The target is the 20S proteasome A and B subunits, or possibly one domain of them.

Target sequence: MTCIVYRDGVLAADARVLDLWTPCGNVQKIGKRKGPGGTLLFGAAGESAYVQIFNDWVRSPAFDEWLASGGRDAYCDMGRPEKPDKETNGYIILPDGLCLRFESGAPAYTMRAPFYAFGSGTWSALGALHMGATAPQAVEAAAKCDIGTGKLAAVLYADDREDWIAPAA

Starting binder: SAVERALRRVDELIRQIEGSDDPQAQRDLRRWRPKKAREYEEMRRAGATDFQLDYYLQLVIAAYERMLELAEQRAARRAQ

The two are predicted to dock like this:
């Protein structure tokens, strides 16, 4: 269960994990790194173990090789040891705002939109975004409406603004 | 409506993938089509709005367009 939101070079997320519709912990869902042409913002939704595997892959030399090839292996395993039965979705937002999407059982594909929302909180966040909310505001709106969305936990910037990570409780 | 247009586009892409004779695209379609149809119907049954349905269908369209693009690239390589 997840809410990850992008708008205007800003990526924001909660950290909540659910087990059987019960909050049971937190995990970091988004990251950033240097890439060609600027900062890449990324994250994943789905089972927490696979969220970490995707984010680790984006930080790894295997991802550097994939990116250098222009993503020609559209069916790369994203660091997963086998094709999972469970839904895991990965997202990379390029410096120009193009979103690369990685879904289980499909080749990597792209989408371009003025903003993006991912995870169980998508519909709540999209409502706020259509009203002009920033990415952090949209996560906060989703946290009020979606049981799968915890409070805002991270805000990452594509430019040189200072990232914000919620303090430990 | 936007949803009706998106559904027609999905059907068109499915037909093009089926007609491509590309084994990988056929495997992708066999896995994805029933799953995405079930998810769409679950959204409808849960009372999803046309906006929510259209947003979801644009994701499906983008994935099918990529499957077809890859099939076309493989066909071009075979013709060389």
């Amino acid at each position: 269960m997840t809410c990850i939101v992008y708008r205007d070079g800003v990526l924001a997320a909660d950290a909540r994990v659910l087990d059987l519709w019960t909050p049971c912990g937190n995990v970091q869902k988004i990251g950033k790194r240097k890439g060609p042409g600027g900062t890449l913002l990324f994250g994943a939704a789905g089972e927490s173990a696979y969220v970490q595997i995707f984010n680790d892959w984006v930080r790894s030399p295997a991802f550097d090789e994939w990116l250098a090839s222009g993503g020609r292996d559209a069916y790369c395993d994203m660091g997963r040891p086998e094709k999972p039965d469970k839904e895991t979705n990965g997202y990379i937002i390029l410096p120009d705002g193009l979103c690369l999407r990685f879904e289980s059982g499909a080749p990597a594909y792209t989408m371009r939109a003025p903003f993006y929302a991912f995870g169980s909180g998508t519909w709540s966040a999209l409502g706020a975004l259509h009203m002009g909310a920033t990415a952090p505001q949209a996560v906060e709106a989703a946290a009020k409406c979606d049981i799968g969305t915890g409070k805002l936990a991270a805000v990452l910037y594509a430019d040189d603004r200072e990232d914000w990570i919620a303090p430990a409780a | 409506s936007a949803v009706e247009r998106a559904l027609r586009r999905v059907d068109e892409l499915i037909r093009q993938i089926e007609g491509s004779d590309d084994p990988q695209a056929q495997r992708d379609l066999r896995r994805w089509r029933p799953k995405k149809a079930r998810e769409y119907e679950e959204m409808r049954r849960a009372g999803a709005t046309d906006f929510q349905l259209d947003y979801y269908l644009q994701l499906v369209i983008a994935a099918y367009e990529r499957m077809l693009e890859l099939a076309e690239q493989r066909a071009a390589r075979r013709a060389q």

Every structure and effect described here is computed, and none has been measured.

Indicate whether mutating the binder from R to Y at position 31 and L to S at position 70 raises, lowers, or preserves binding.

Prediction: Lowers it sharply. R31, in helix 2, only grazes target G105, while L70, in helix 3, rests on target A74 and P107. The variant has no reliable pose. Losing the nonpolar leucine may matter, but either mutation could be responsible. The starting design remains the template, the best design so far.

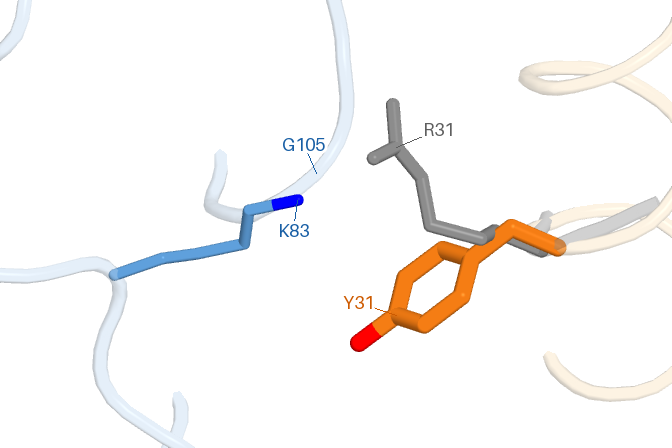
R to Y at position 31 near target K83 and G105, overlaid on the template's pose, with the old side chain gray, the new orange and the target blue. Here and below, any dashes link polar atoms that lie close in one sampled model; some don't hold up in repeat predictions, and the text doesn't count them.

Are A to P at position 63 and L to I at position 70 likely to make the binder stickier?

Prediction: No, likely unchanged. In helix 3, P63 sits against target Y109 as alanine does, although proline often strains helices. I70 keeps target P107 but loses A74, and binder M43 leaves target W123. Similar size and nonpolar character may explain the tolerance. The template stays.

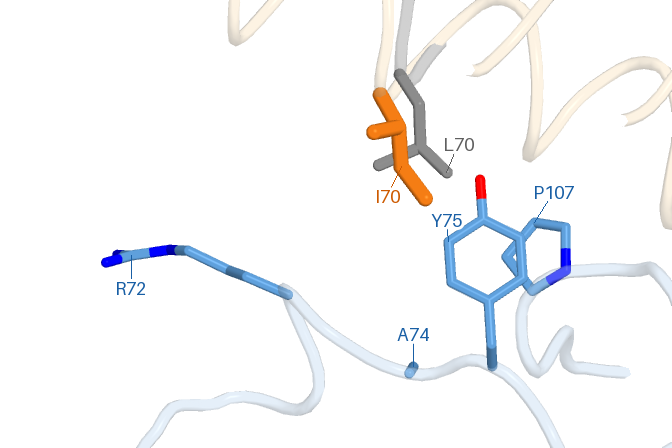
L to I at position 70, with target A74, Y75 and P107.

Gain, loss or no change from A to K at position 63 and L to Q at position 70?

Prediction: A large loss. No dependable pose emerges. A long, charged side chain replaces the methyl facing target Y109, and a polar amide replaces the leucine on target A74 and P107. Either could disrupt packing, and neither is kept.

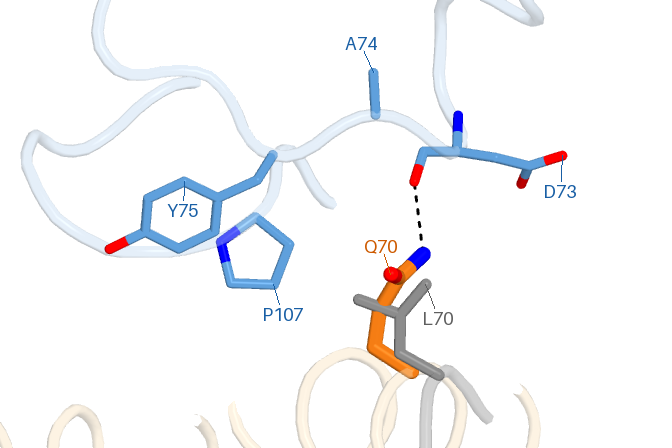
L to Q at position 70, with target A74, Y75 and P107.

Does L to M at position 59 raise, lower, or preserve binding?

Prediction: Preserves it. Midway along helix 3, methionine lies on target R101 and M111 just as leucine does, though binder L70 slips off target A74. The flexible nonpolar chain seems to add nothing, so the template keeps leucine.

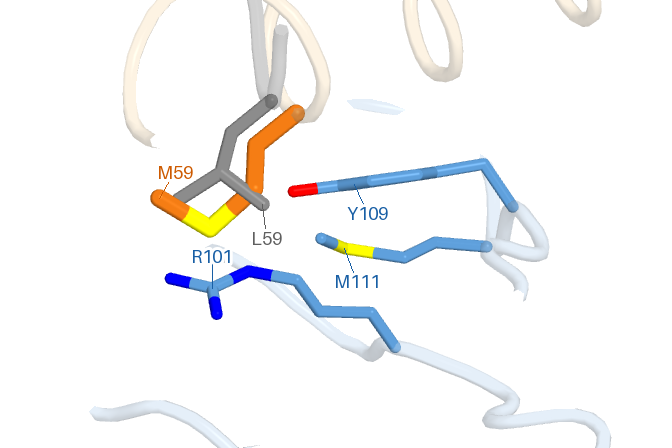
L to M at position 59, with target R101, Y109 and M111.

Is A to R at position 63 likely to make the binder stickier?

Prediction: No, likely far less sticky. Alanine fits against target Y109, whereas arginine leaves the complex without a convincing pose. This lone mutation suggests there is little room for a long, charged side chain. Alanine stays.

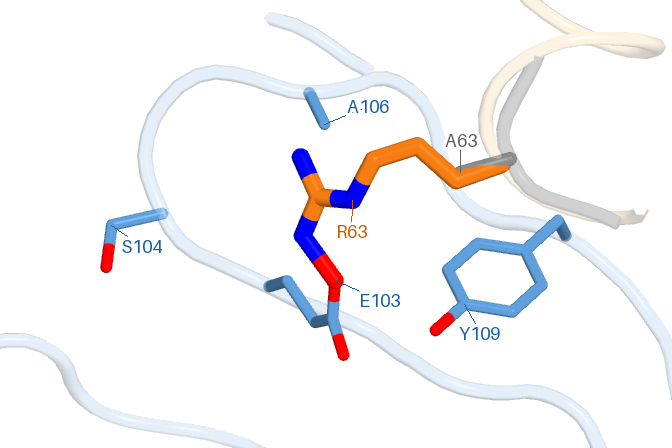
A to R at position 63, with target E103, A106 and Y109.

Gain, loss or no change from L to V at position 59?

Prediction: A large gain. Valine retains target R101 and M111 and also meets Y109. Its short, branched side chain may let helix 3 settle more snugly against these strand residues than leucine or methionine allows. This variant becomes the template.

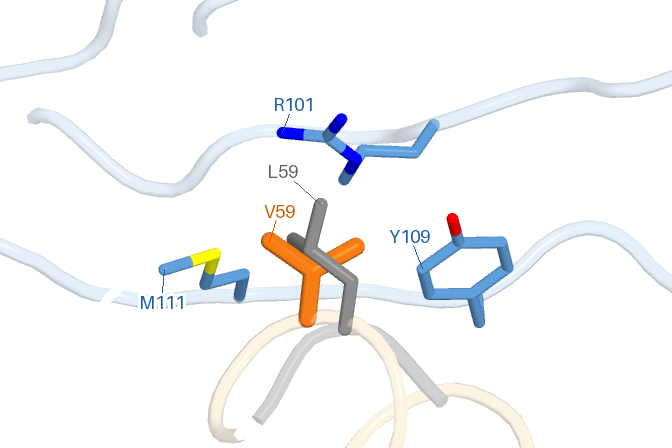
L to V at position 59, with target R101, Y109 and M111.

Indicate whether M to E at position 43 and A to I at position 46 raise, lower, or preserve binding.

Prediction: They lower it. In helix 2, M43 leans on target W123, but glutamate finds no lasting partner. Position 46 makes no stable contact before or after. Binder F51 also loses target F115 and H130. Charge may suit the tryptophan face poorly, though the mutations are not separated. Both are dropped.

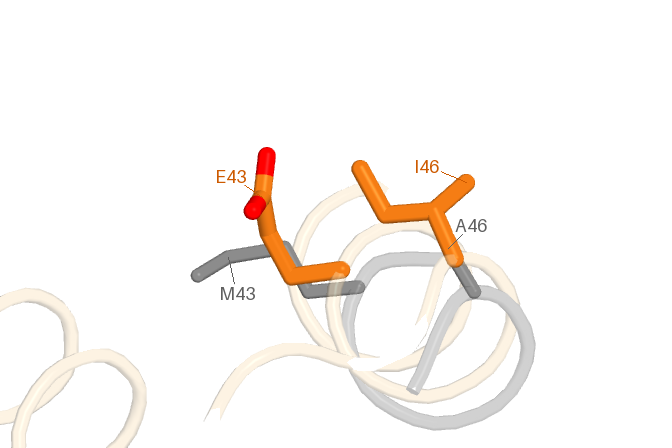
M to E at position 43 and A to I at position 46, the old binder overlaid on the new pose, with no target residue near enough to draw.

Are A to N at position 46 and R to Y at position 66 likely to make the binder stickier?

Prediction: No, likely much less sticky. Position 46 still has no regular partner. R66, in helix 3, lies along target P107 and Y109 and hydrogen-bonds to the A108 backbone. Tyrosine touches target A108, Y109 and T110 but loses that bond and P107, which may contribute. The template stands.

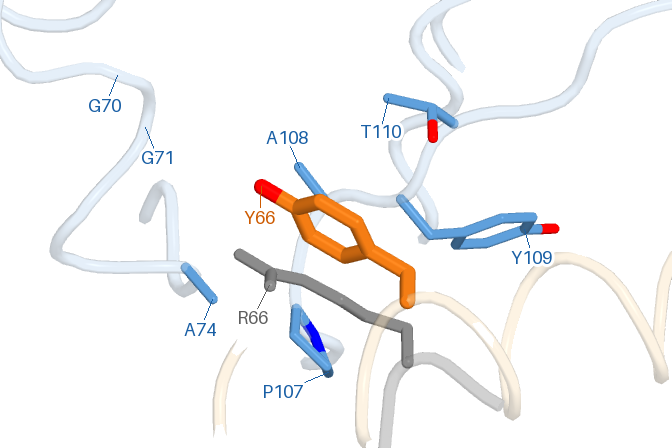
R to Y at position 66, with target P107, A108, Y109 and T110.

Gain, loss or no change from M to Y at position 43 and R to L at position 66?

Prediction: A large loss. The pose becomes uncertain. Tyrosine brings a rigid ring where methionine meets target W123, and leucine's side chain cannot make arginine's hydrogen bond to target A108. Their separate effects are unknown, and neither is carried forward.

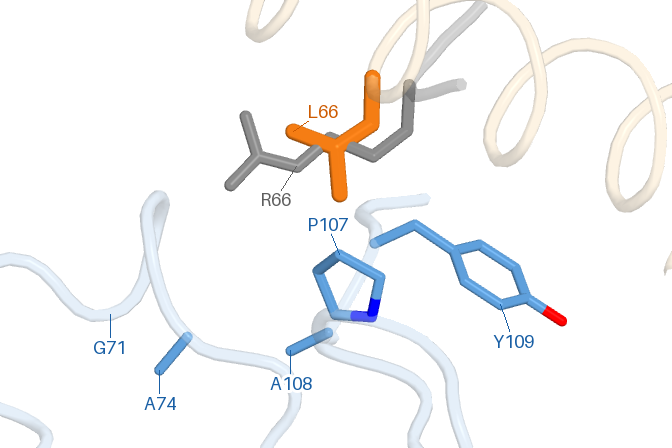
R to L at position 66, with target P107, A108 and Y109.

Do R to K at position 31 and A to S at position 63 raise, lower, or preserve binding?

Prediction: They preserve it. R31 rests on target G105 in this template, and lysine keeps the charge while only brushing S104 and G105. Serine still meets target Y109, probably because it is nearly as small as alanine. The template is unchanged.

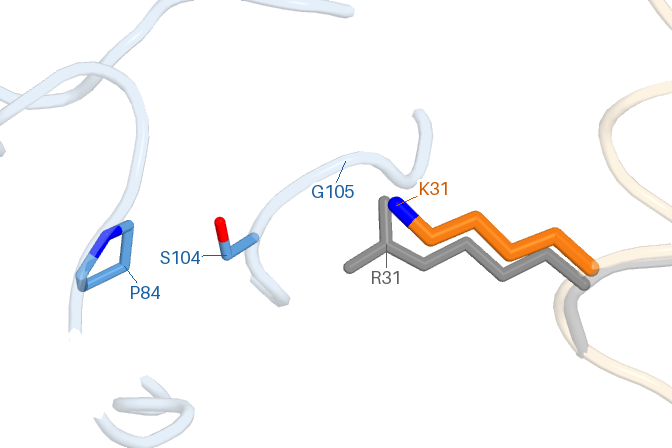
R to K at position 31, with target S104 and G105.

Are A to M at position 63 and R to F at position 66 likely to make the binder stickier?

Prediction: No, likely far less sticky. M63 still touches target Y109, and F66 covers P107, A108 and Y109, but the hydrogen bond to A108 disappears. Crowding at 63, the missing bond, or both could explain the result. Neither mutation is adopted.

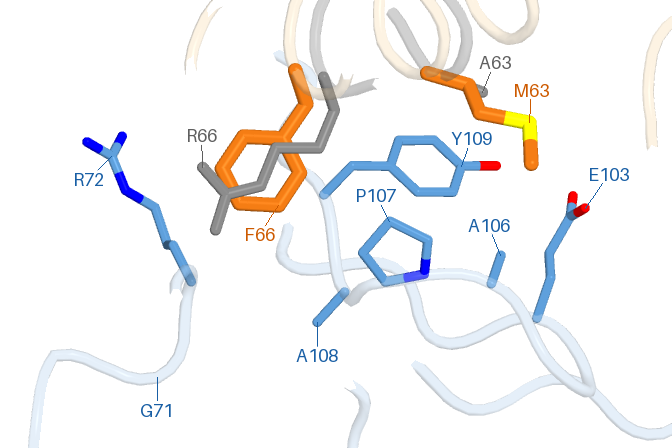
R to F at position 66 and A to M at position 63, with target P107, A108 and Y109.

Gain, loss or no change from K to Y at position 36 and V to K at position 59?

Prediction: A large loss. In helix 2, Y36 trades lysine's salt bridge with target E103 for a hydrogen bond and packing. K59 forms its own bridge to E103 but puts positive charge beside target R101. That repulsion, or the change at 36, may outweigh the new bridge. The template holds.

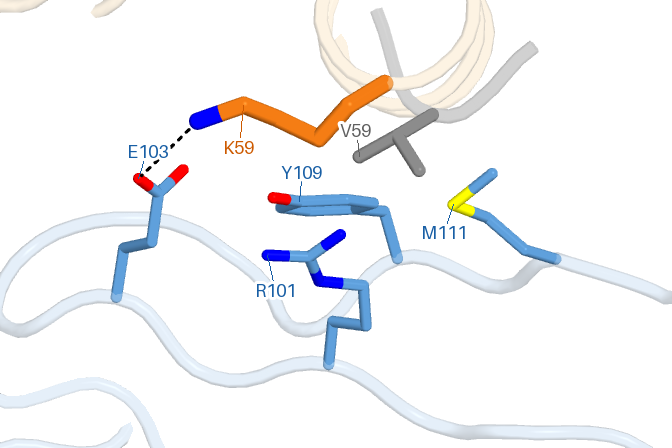
V to K at position 59, with target R101, E103, Y109 and M111.

Indicate whether F to Y at position 51 and R to W at position 66 raise, lower, or preserve binding.

Prediction: They lower it. F51, early in helix 3, nestles against target F115, L126 and H130. Tyrosine instead touches W123 and hydrogen-bonds to H130. W66 keeps target Y109 and the A108 bond but loses P107, while binder Y55 loses its bond to the target A117 backbone. These shifts may all contribute, and both mutations are discarded.

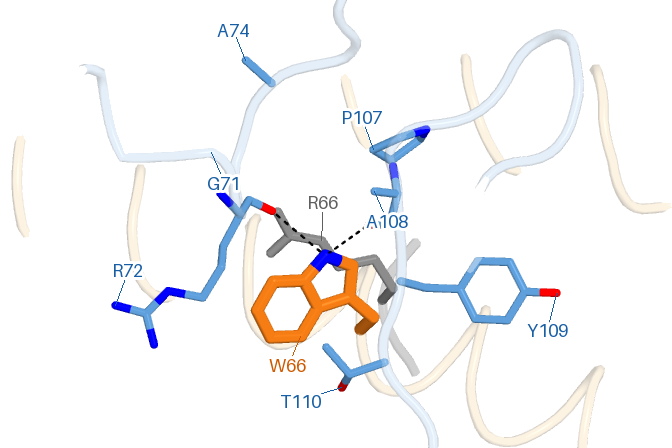
R to W at position 66, with target P107, A108 and Y109.

Are W to Y at position 32 and Y to N at position 56 likely to make the binder stickier?

Prediction: Yes, likely stickier. In helix 2, W32 contacts target E103, A106 and Y109. Tyrosine exchanges Y109 for G105 and adds a hydrogen bond to E103, a natural partner for its hydroxyl. In helix 3, N56 meets target W123, where Y56 has no stable contact. Either mutation could help, and both enter the template.

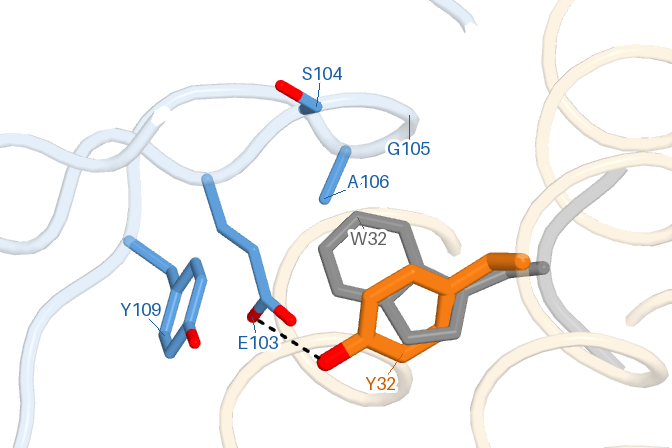
W to Y at position 32, with target E103, G105, A106 and Y109.

Gain, loss or no change from A to D at position 63?

Prediction: A large loss. No trustworthy pose remains. Aspartate is short, but it would place a charge against target Y109 and near E103, so the site probably needs neutrality as well as compactness. The template keeps alanine.

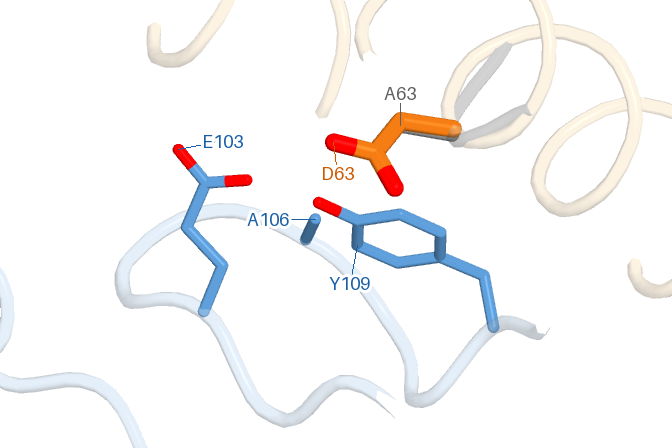
A to D at position 63, overlaid on the template's pose, with target E103, A106 and Y109.

Do A to V at position 37 and T to P at position 49 raise, lower, or preserve binding?

Prediction: They raise it. Neither position, in helix 2 and the following loop respectively, touches the target consistently before or after. Elsewhere, binder D28, F51 and Y55 gain target P107, G127 and T122 respectively, while binder K35 loses a salt bridge to target E103 and F51 loses F115. Proline might stiffen the loop, but the contacts do not establish a cause. Both mutations are kept.

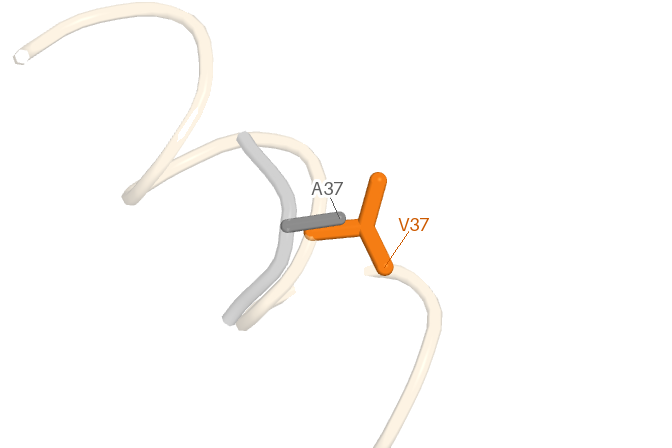
A to V at position 37, with no target residue close enough to show.

The best design carries Y32, V37, P49, N56 and V59. It is predicted to bind far better than the start, with a confidently modelled interface.

Final binder: SAVERALRRVDELIRQIEGSDDPQAQRDLRRYRPKKVREYEEMRRAGAPDFQLDYNLQVVIAAYERMLELAEQRAARRAQ

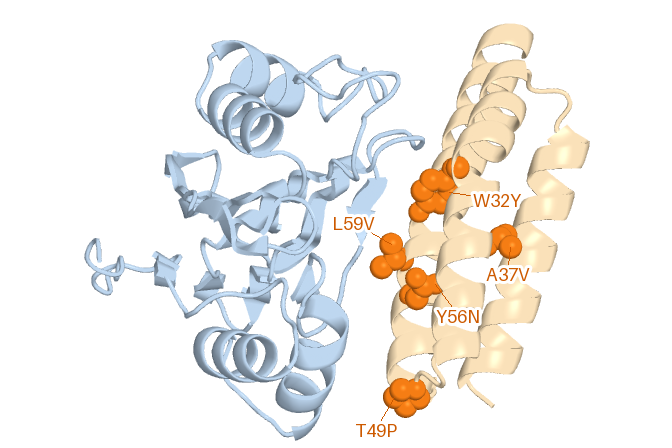
The final complex, target pale blue and binder pale orange, with side chains that differ from the start as orange spheres.

The predictions favor a compact nonpolar residue at binder position 59, against target R101, Y109 and M111, and a small uncharged one at 63, facing Y109. Valine at 59 is the only gain traced to a single mutation. Long or charged side chains at 63 are best avoided, as is, less certainly, lysine at 59.

Evidence from paired mutations favors arginine at 66 for the target A108 backbone, a nonpolar residue at 70 for target P107, and Y32 and K36 as partners for target E103. Binder M43, F51, Q52, Y55 and N56 cover the target helix around W123 and L126, while Q24 and D28 meet target Y75. Variants with polar residues at 70, glutamate or tyrosine at 43, or any tested replacement at 66 are all predicted to bind less well, though each carries a second mutation.